# Reshaping a nanobody against an SCP-2 family protein

The target is a Marinospirillum SCP-2 sterol transfer family protein, or one domain of it: MLKLRFLLWMLGRLLKGAWRKDEAFRQKLEQQPLRFVIKTSDQRLGRSYSLQPNGIQSTSGDLDQADMKLVFNTPTEAWQTLTSKDKNAFMRAIQEGAVKVEGDYKQLFHLQGLMKHLKV

The starting nanobody, numbered sequentially along its chain: EVQLVESGGGLVQPGGSLRLSCAASGVTSDNGFMGWFRQAPGKGREFVATHGRSGSESRTNYADSVKGRFTISRDNAGNSVYLQMNSLRAEDTAVYYCLFNEPDSSSPFGTDTYWGQGTQVTVSS

This is the structural model for those sequences.
């Protein structure tokens, strides 16, 4: 639980870093902004992200105005998927039902393209 | 460079069937997912079906609007994906796009997504 909460917070920081440092990232957001949520199905943990041309915001909780939500069955599955070194782990989790996509699947692929810009 | 070519679209009456095919070329890895999306006039592109492969295992996922009517399959080489569409309805009328999604080899995060040119499916009496 605590580890996952920190990971979701850190994702917000990485996105803000990309927005600040990477012009291609900003250009993708000018073409298509993105609001998304990562949460657990028991609703004990969630974080909302707003990726706009003018900035990045993240807040704890599940905001209903998201374009897409990633709903993990459990915090353990969320941690394992999001920290996996297997780059296919996320799509495999979708197919195995460990995570469900609510909303527009096109936005999932948009998010995955944006994730190429994150640096550790 | 990955290229995707769809085929098998056409005009069909309600209740009819079509089989779409998508051939991928330029693929250097079988670590990816293939699937189908569709776009009706004046609307956004919506999910239809995906097929992921891991070793000898495969998994499929379908939009609720097509479950029980459409079946996705993938050949043994993994370079082609098929969509069997049965019990077609007028609301299935759209341009159908093949998708290939794979990990980006030059980045520790994210994936590359490739789309085909689309094939028209028209369901009309």

The site is largely helical. The binder's CDR1 and CDR2 loops meet the target around N88, M91 and Q95, its framework rests on target Y105 and F109, and CDR3 reaches target K87, Q112, M115 and K116. All structures and binding outcomes here are computed, and none has been measured. Each variant is compared with the working design, the best so far.

## N31M, N101S and D112Y

Binder N31 grazes target N88, N101 packs on target F109 and hydrogen-bonds to Q112, and D112 forms a salt bridge with target K116. Do these replacements strengthen predicted binding?

No, predicted binding gets much weaker. No reliable pose emerges, so the cause is uncertain, though two polar links are put at risk together.

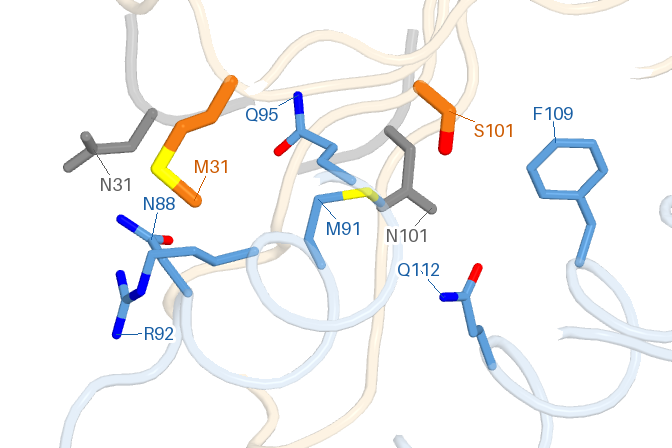
Binder N101S and N31M near target N88, F109 and Q112, with old side chains gray, new ones orange and target residues blue. Here and below, any dashes link polar atoms that lie close in one sampled model; the discussion ignores those that don't recur across predictions.

## G52P, T111V and T113N

Binder G52 bonds through its backbone to target Q95, T111 holds target Q112 by packing and hydrogen bonds, and T113 brushes target F109. Would these replacements be expected to raise or lower binding?

Lower it, most likely, and the predicted pose is uncertain. Proline has no backbone NH and valine no hydroxyl, so lost hydrogen bonding may contribute.

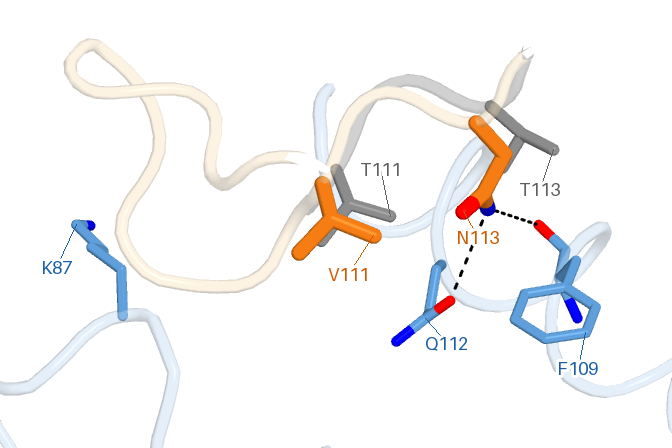
Binder T111V and T113N near target F109 and Q112.

## R53H and S107D

Binder R53 skims target Q95, while S107 hydrogen-bonds to target K87 and K116. Would this pair be expected to hurt how the binder sticks?

Yes, it is predicted to hurt badly. Aspartate might seem suited to neighboring lysines, but there is no dependable pose to explain the result.

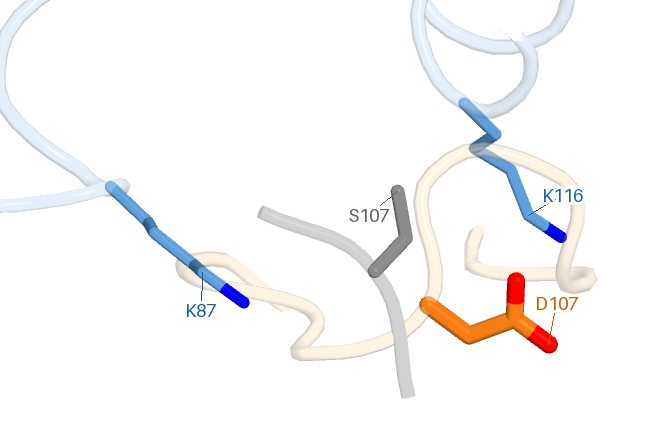
Binder S107D laid onto the earlier pose, beside target K87 and K116.

## T50V, G52S and T111L

Binder T50 lightly touches target Q95, G52 bonds to it, and T111 holds target Q112. Should these replacements go into affinity maturation?

No; they seem to undermine predicted binding severely, leaving the pose unresolved. Position 111 again loses its hydroxyl, a possible contributor.

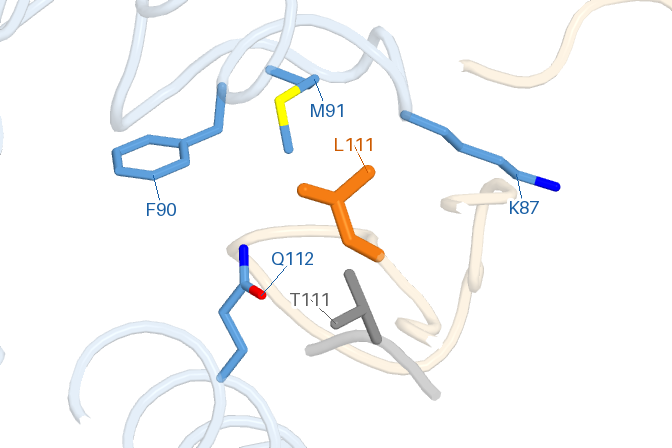
Binder T111L near target M91 and Q112.

## L99I, F109Y and G110M

In CDR3, L99 packs on the target's F109, the binder's own F109 packs on target M115, and G110 grazes target Q112, M115 and K116. Is modelled binding impaired by these replacements?

Yes, heavily, in the prediction. No convincing pose appears, but replacing glycine could crowd a loop lying so close to the target.

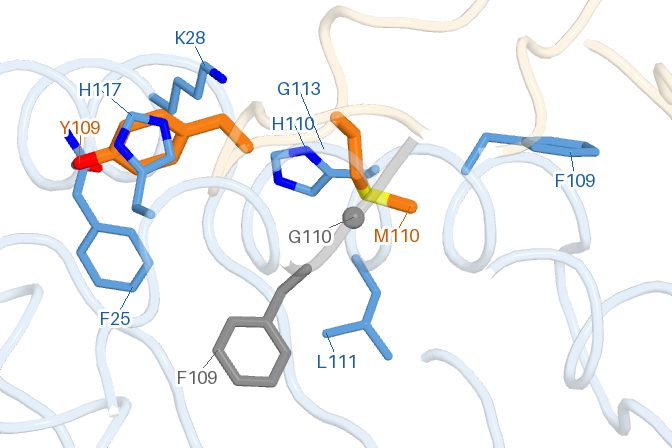
Binder F109Y and G110M laid onto the earlier pose, with target F109, L111 and G113.

## F33L, H51F and S107K

Binder F33 packs on target N88, M91 and Q95, H51 has no lasting contact, and S107 bonds to target K87 and K116. Is this variant an improvement?

No, it is a predicted regression, without a trustworthy pose. A lysine among target lysines could be repelled, though any of the replacements may be responsible.

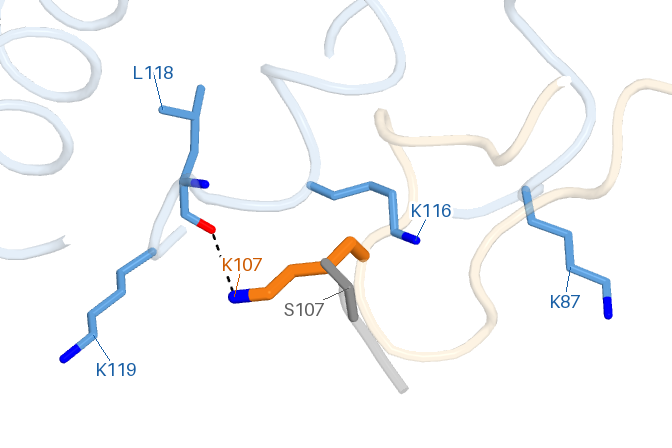
Binder S107K near target K87, K116 and K119.

## P103R and F109M

Binder P103 rests on target K87, and binder F109 on target M115. Is this pair predicted to strengthen binding?

No, computed binding gets weaker and the pose is unsettled. Exchanging two rings for flexible chains may loosen CDR3.

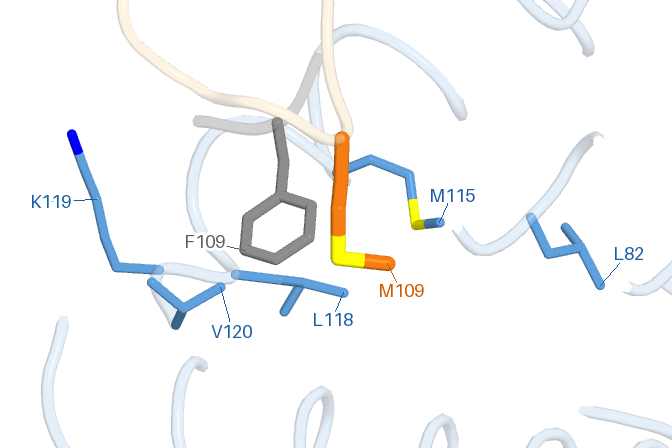
Binder F109M near target L82, M115 and L118.

## G32N, G52L and T111S

Binder G32 makes no steady contact, G52 offers only its backbone to target Q95, and T111 holds target Q112. Would these replacements be expected to raise or lower binding?

Raise it, and by a lot in the prediction; this becomes the working design. L52 packs on target M91, R92 and Q95, plausibly filling space that glycine leaves empty. S111 keeps a hydroxyl and the Q112 bonds, while N32 stays out of contact. Binder N31 also gains a hydrogen bond to target N88, and R45 one to target Y105. The three replacements share the credit.

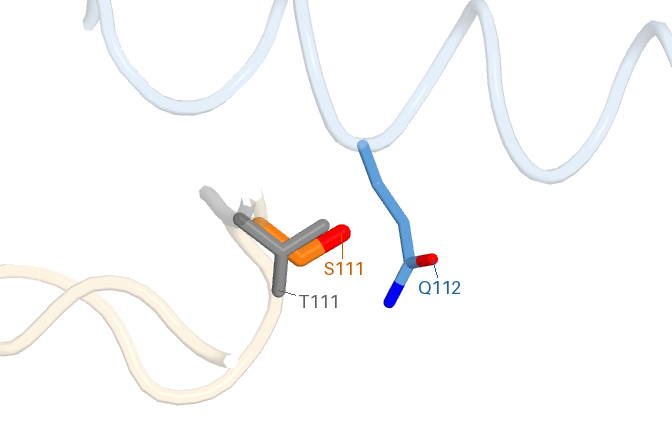
Binder T111S beside target Q112.

## L52I and G110H

Binder L52 lies on target M91, R92 and Q95, and G110 skims target Q112, M115 and K116. Would these replacements hurt?

Yes, they are predicted to hurt greatly. I52 trades target M91 for N88. H110 gains contacts with target M115, K116 and K119, but binder S111 loses its backbone bond to target Q112, and binder N31 its bond to N88. Bulk at 110 may displace the loop, costing more than it adds.

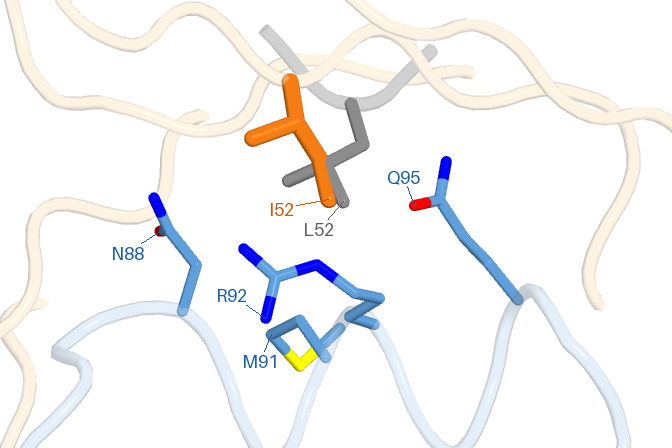
Binder L52I among target N88, M91, R92 and Q95.

## F33S, N101R and P108G

Binder F33 covers target M91 and Q95, N101 contacts target F109 and Q112, and P108 brushes target L82. Should this set go forward for maturation?

No; predicted binding falls steeply, with no credible pose. Serine offers little nonpolar surface, and arginine may not fit where asparagine does.

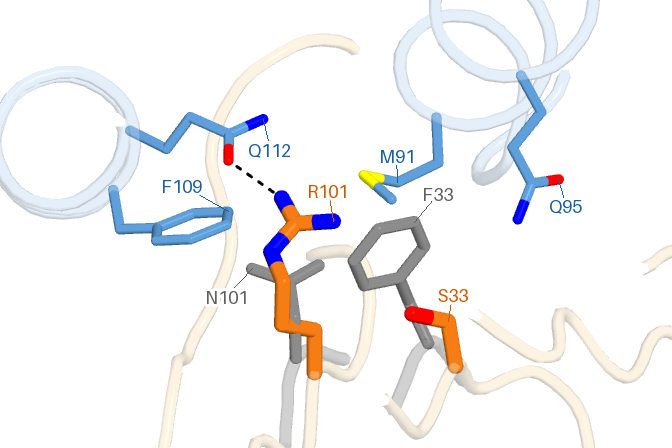
Binder N101R and F33S near target M91, Q95, F109 and Q112.

## P103N, S107A and S111Y

Binder P103 packs on target K87, S107 now only grazes target M115, and S111 bonds to target Q112. Is predicted binding impaired by these replacements?

Yes, the modelled binding is impaired. N103 bonds to target N88, A107 packs on target K116, and Y111 reaches target K87 and M91 but keeps only the backbone bond to Q112. Binder F109 shifts from target L82 and F90 to L118 and V120, suggesting that the tyrosine pushes CDR3 out of place.

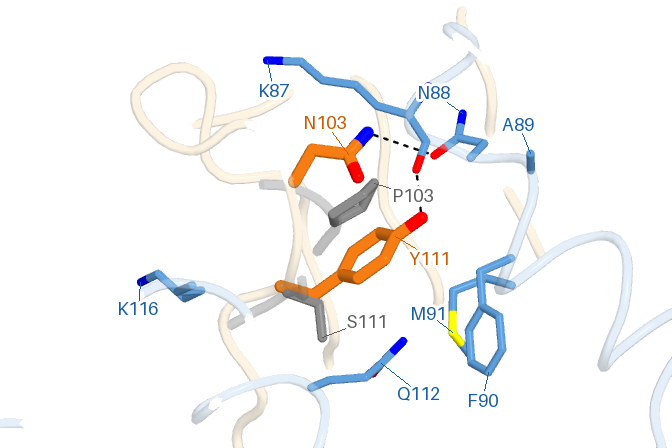
Binder S111Y and P103N near target K87, N88, M91 and Q112.

## L52K and R59L

Binder L52 packs on target M91, R92 and Q95, while R59 forms a salt bridge with target E96. Does this variant improve computed binding?

No, the prediction is a step back. K52 packs only on target N88, and L59 scarcely reaches Q95. Lysine probably suits the spot between target M91 and positively charged R92 poorly.

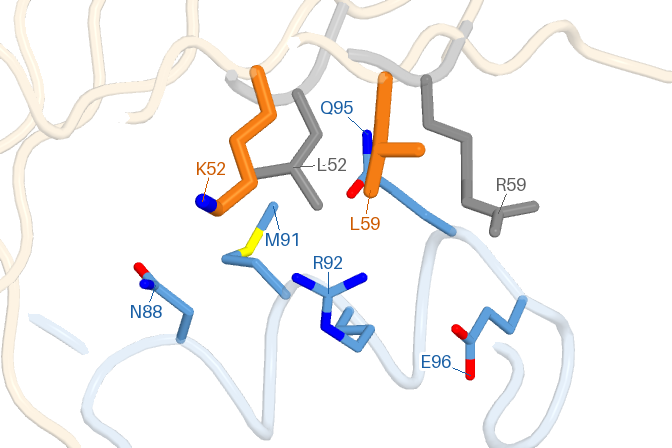
Binder L52K and R59L near target N88, M91, R92, Q95 and E96.

## R59S and S107Q

Binder R59 pairs with target E96, and S107 lightly touches target M115. Do these replacements strengthen modelled binding?

Yes, predicted binding strengthens, and both join the working design. S59 hydrogen-bonds to target Q95, Q107 packs on target K116 and bonds to the L118 backbone, and binder S54 gains a bond to target R92. Together these appear to outweigh the lost salt bridge.

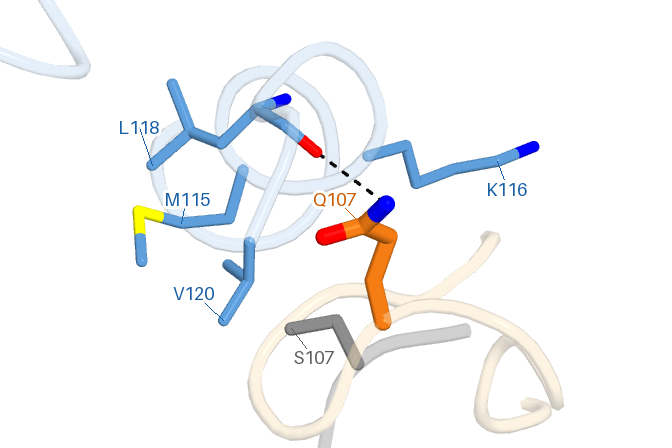
Binder S107Q near target M115, K116 and L118.

## R53G and D112A

Binder R53 has no stable contact, while D112 packs on target K116 and forms a salt bridge with it. Would this pair be predicted to raise or lower binding?

Lower it sharply, the prediction says. A112 hardly reaches K116, and binder N31 and S54 lose their bonds to target N88. Alanine may be too short, and glycine may loosen CDR2.

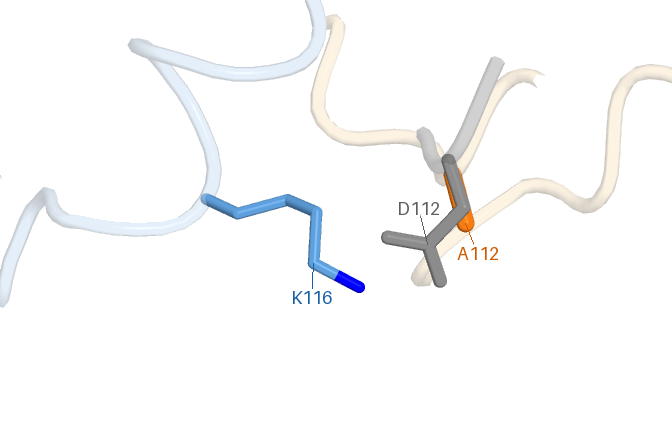
Binder D112A beside target K116.

## F33L, P108W and D112Y

Binder F33 packs on target M91 and Q95, P108 now has no steady partner, and D112 pairs with target K116. Would these replacements hurt?

No, they are predicted to help, actually, and all three enter the working design. W108 packs on target L7, L11, L14, M115 and L118, a hydrophobic patch well suited to its broad ring and a likely source of the predicted gain. L33 contacts target M91 and F109, and Y112 lies against K116, although binder R45 and Q107 lose some contacts. F33L and D112Y both appeared in losing variants earlier, so a group's result need not apply to each member.

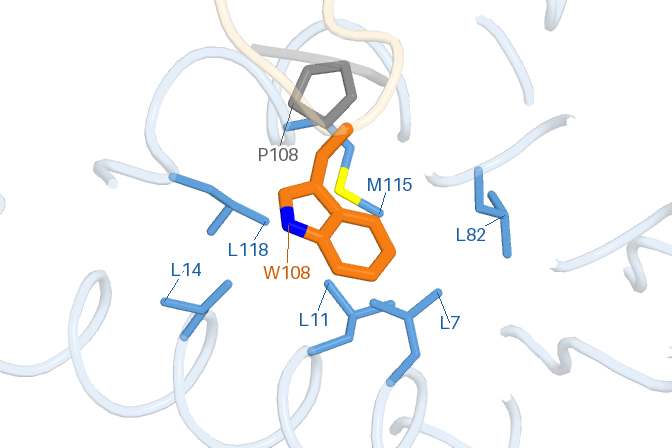
Binder P108W among target L7, L11, L14, M115 and L118, with the old binder laid onto the new pose.

## L33F and S59R

Binder L33 packs on target M91 and F109, and S59 bonds through its backbone to target Q95. Should these two reversions go into maturation?

No; they seem to undermine computed binding. F33 adds target Q95 and R59 adds E96, while binder N61 loses Q95. The contacts do not clearly explain the decline.

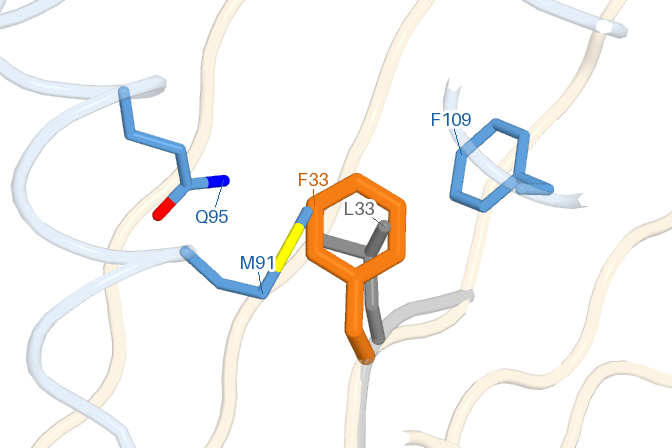
Binder L33F near target M91, Q95 and F109.

## D30S, S59R and Y112D

Binder D30 has no regular contact, S59 bonds to target Q95, and Y112 packs on target K116. Is computed binding impaired by these replacements?

Yes, it is predicted to be. S30 stays out of contact. R59 and D112 restore salt bridges to target E96 and K116, but position 59 loses its Q95 bond and binder L33 loses target M91. Exposed salt bridges compete with water, which may explain why they fail to compensate.

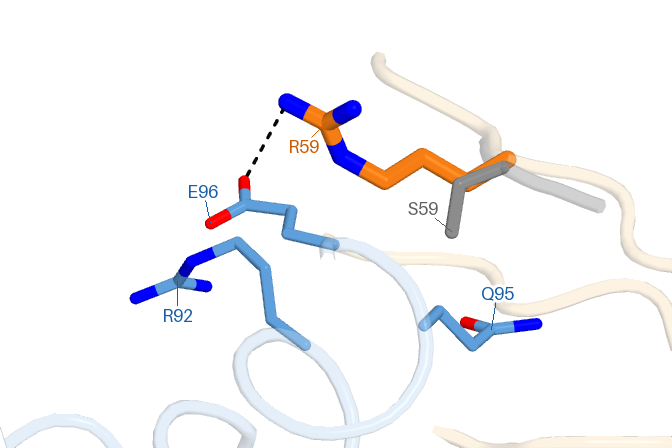
Binder S59R near target R92, Q95 and E96.

## What this target wants

The best design carries G32N, F33L, G52L, R59S, S107Q, P108W, T111S and D112Y. It has a confidently modelled interface and is predicted to bind far better than the start: EVQLVESGGGLVQPGGSLRLSCAASGVTSDNNLMGWFRQAPGKGREFVATHLRSGSESSTNYADSVKGRFTISRDNAGNSVYLQMNSLRAEDTAVYYCLFNEPDSSQWFGSYTYWGQGTQVTVSS

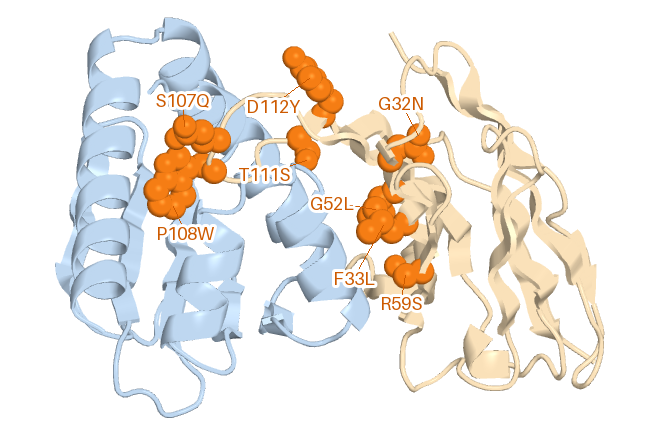
The final complex, target pale blue and binder pale orange, with side chains that differ from the start as orange spheres.

The predictions favor broad hydrophobic coverage. Binder W108 covers the target's leucine patch, and binder F109 packs on target L82, F90, L111 and M115. Leucines at binder 33 and 52 flank target M91, while binder F37, F47 and L99 cover target Y105 and F109 between them.

They also favor small, neutral hydrogen-bonding side chains: binder N101 and S111 for target Q112, N31 and S54 for target N88, and T50 and S59 for target Q95. Binder 112 seems to need enough length to reach target K116, but no charge.

The predictions argue against bulk at binder 110 or 111, charge at 107, replacing N101 or L52, and restoring arginine at 59 for its salt bridge. Because every variant combines replacements, each single-position preference remains an inference.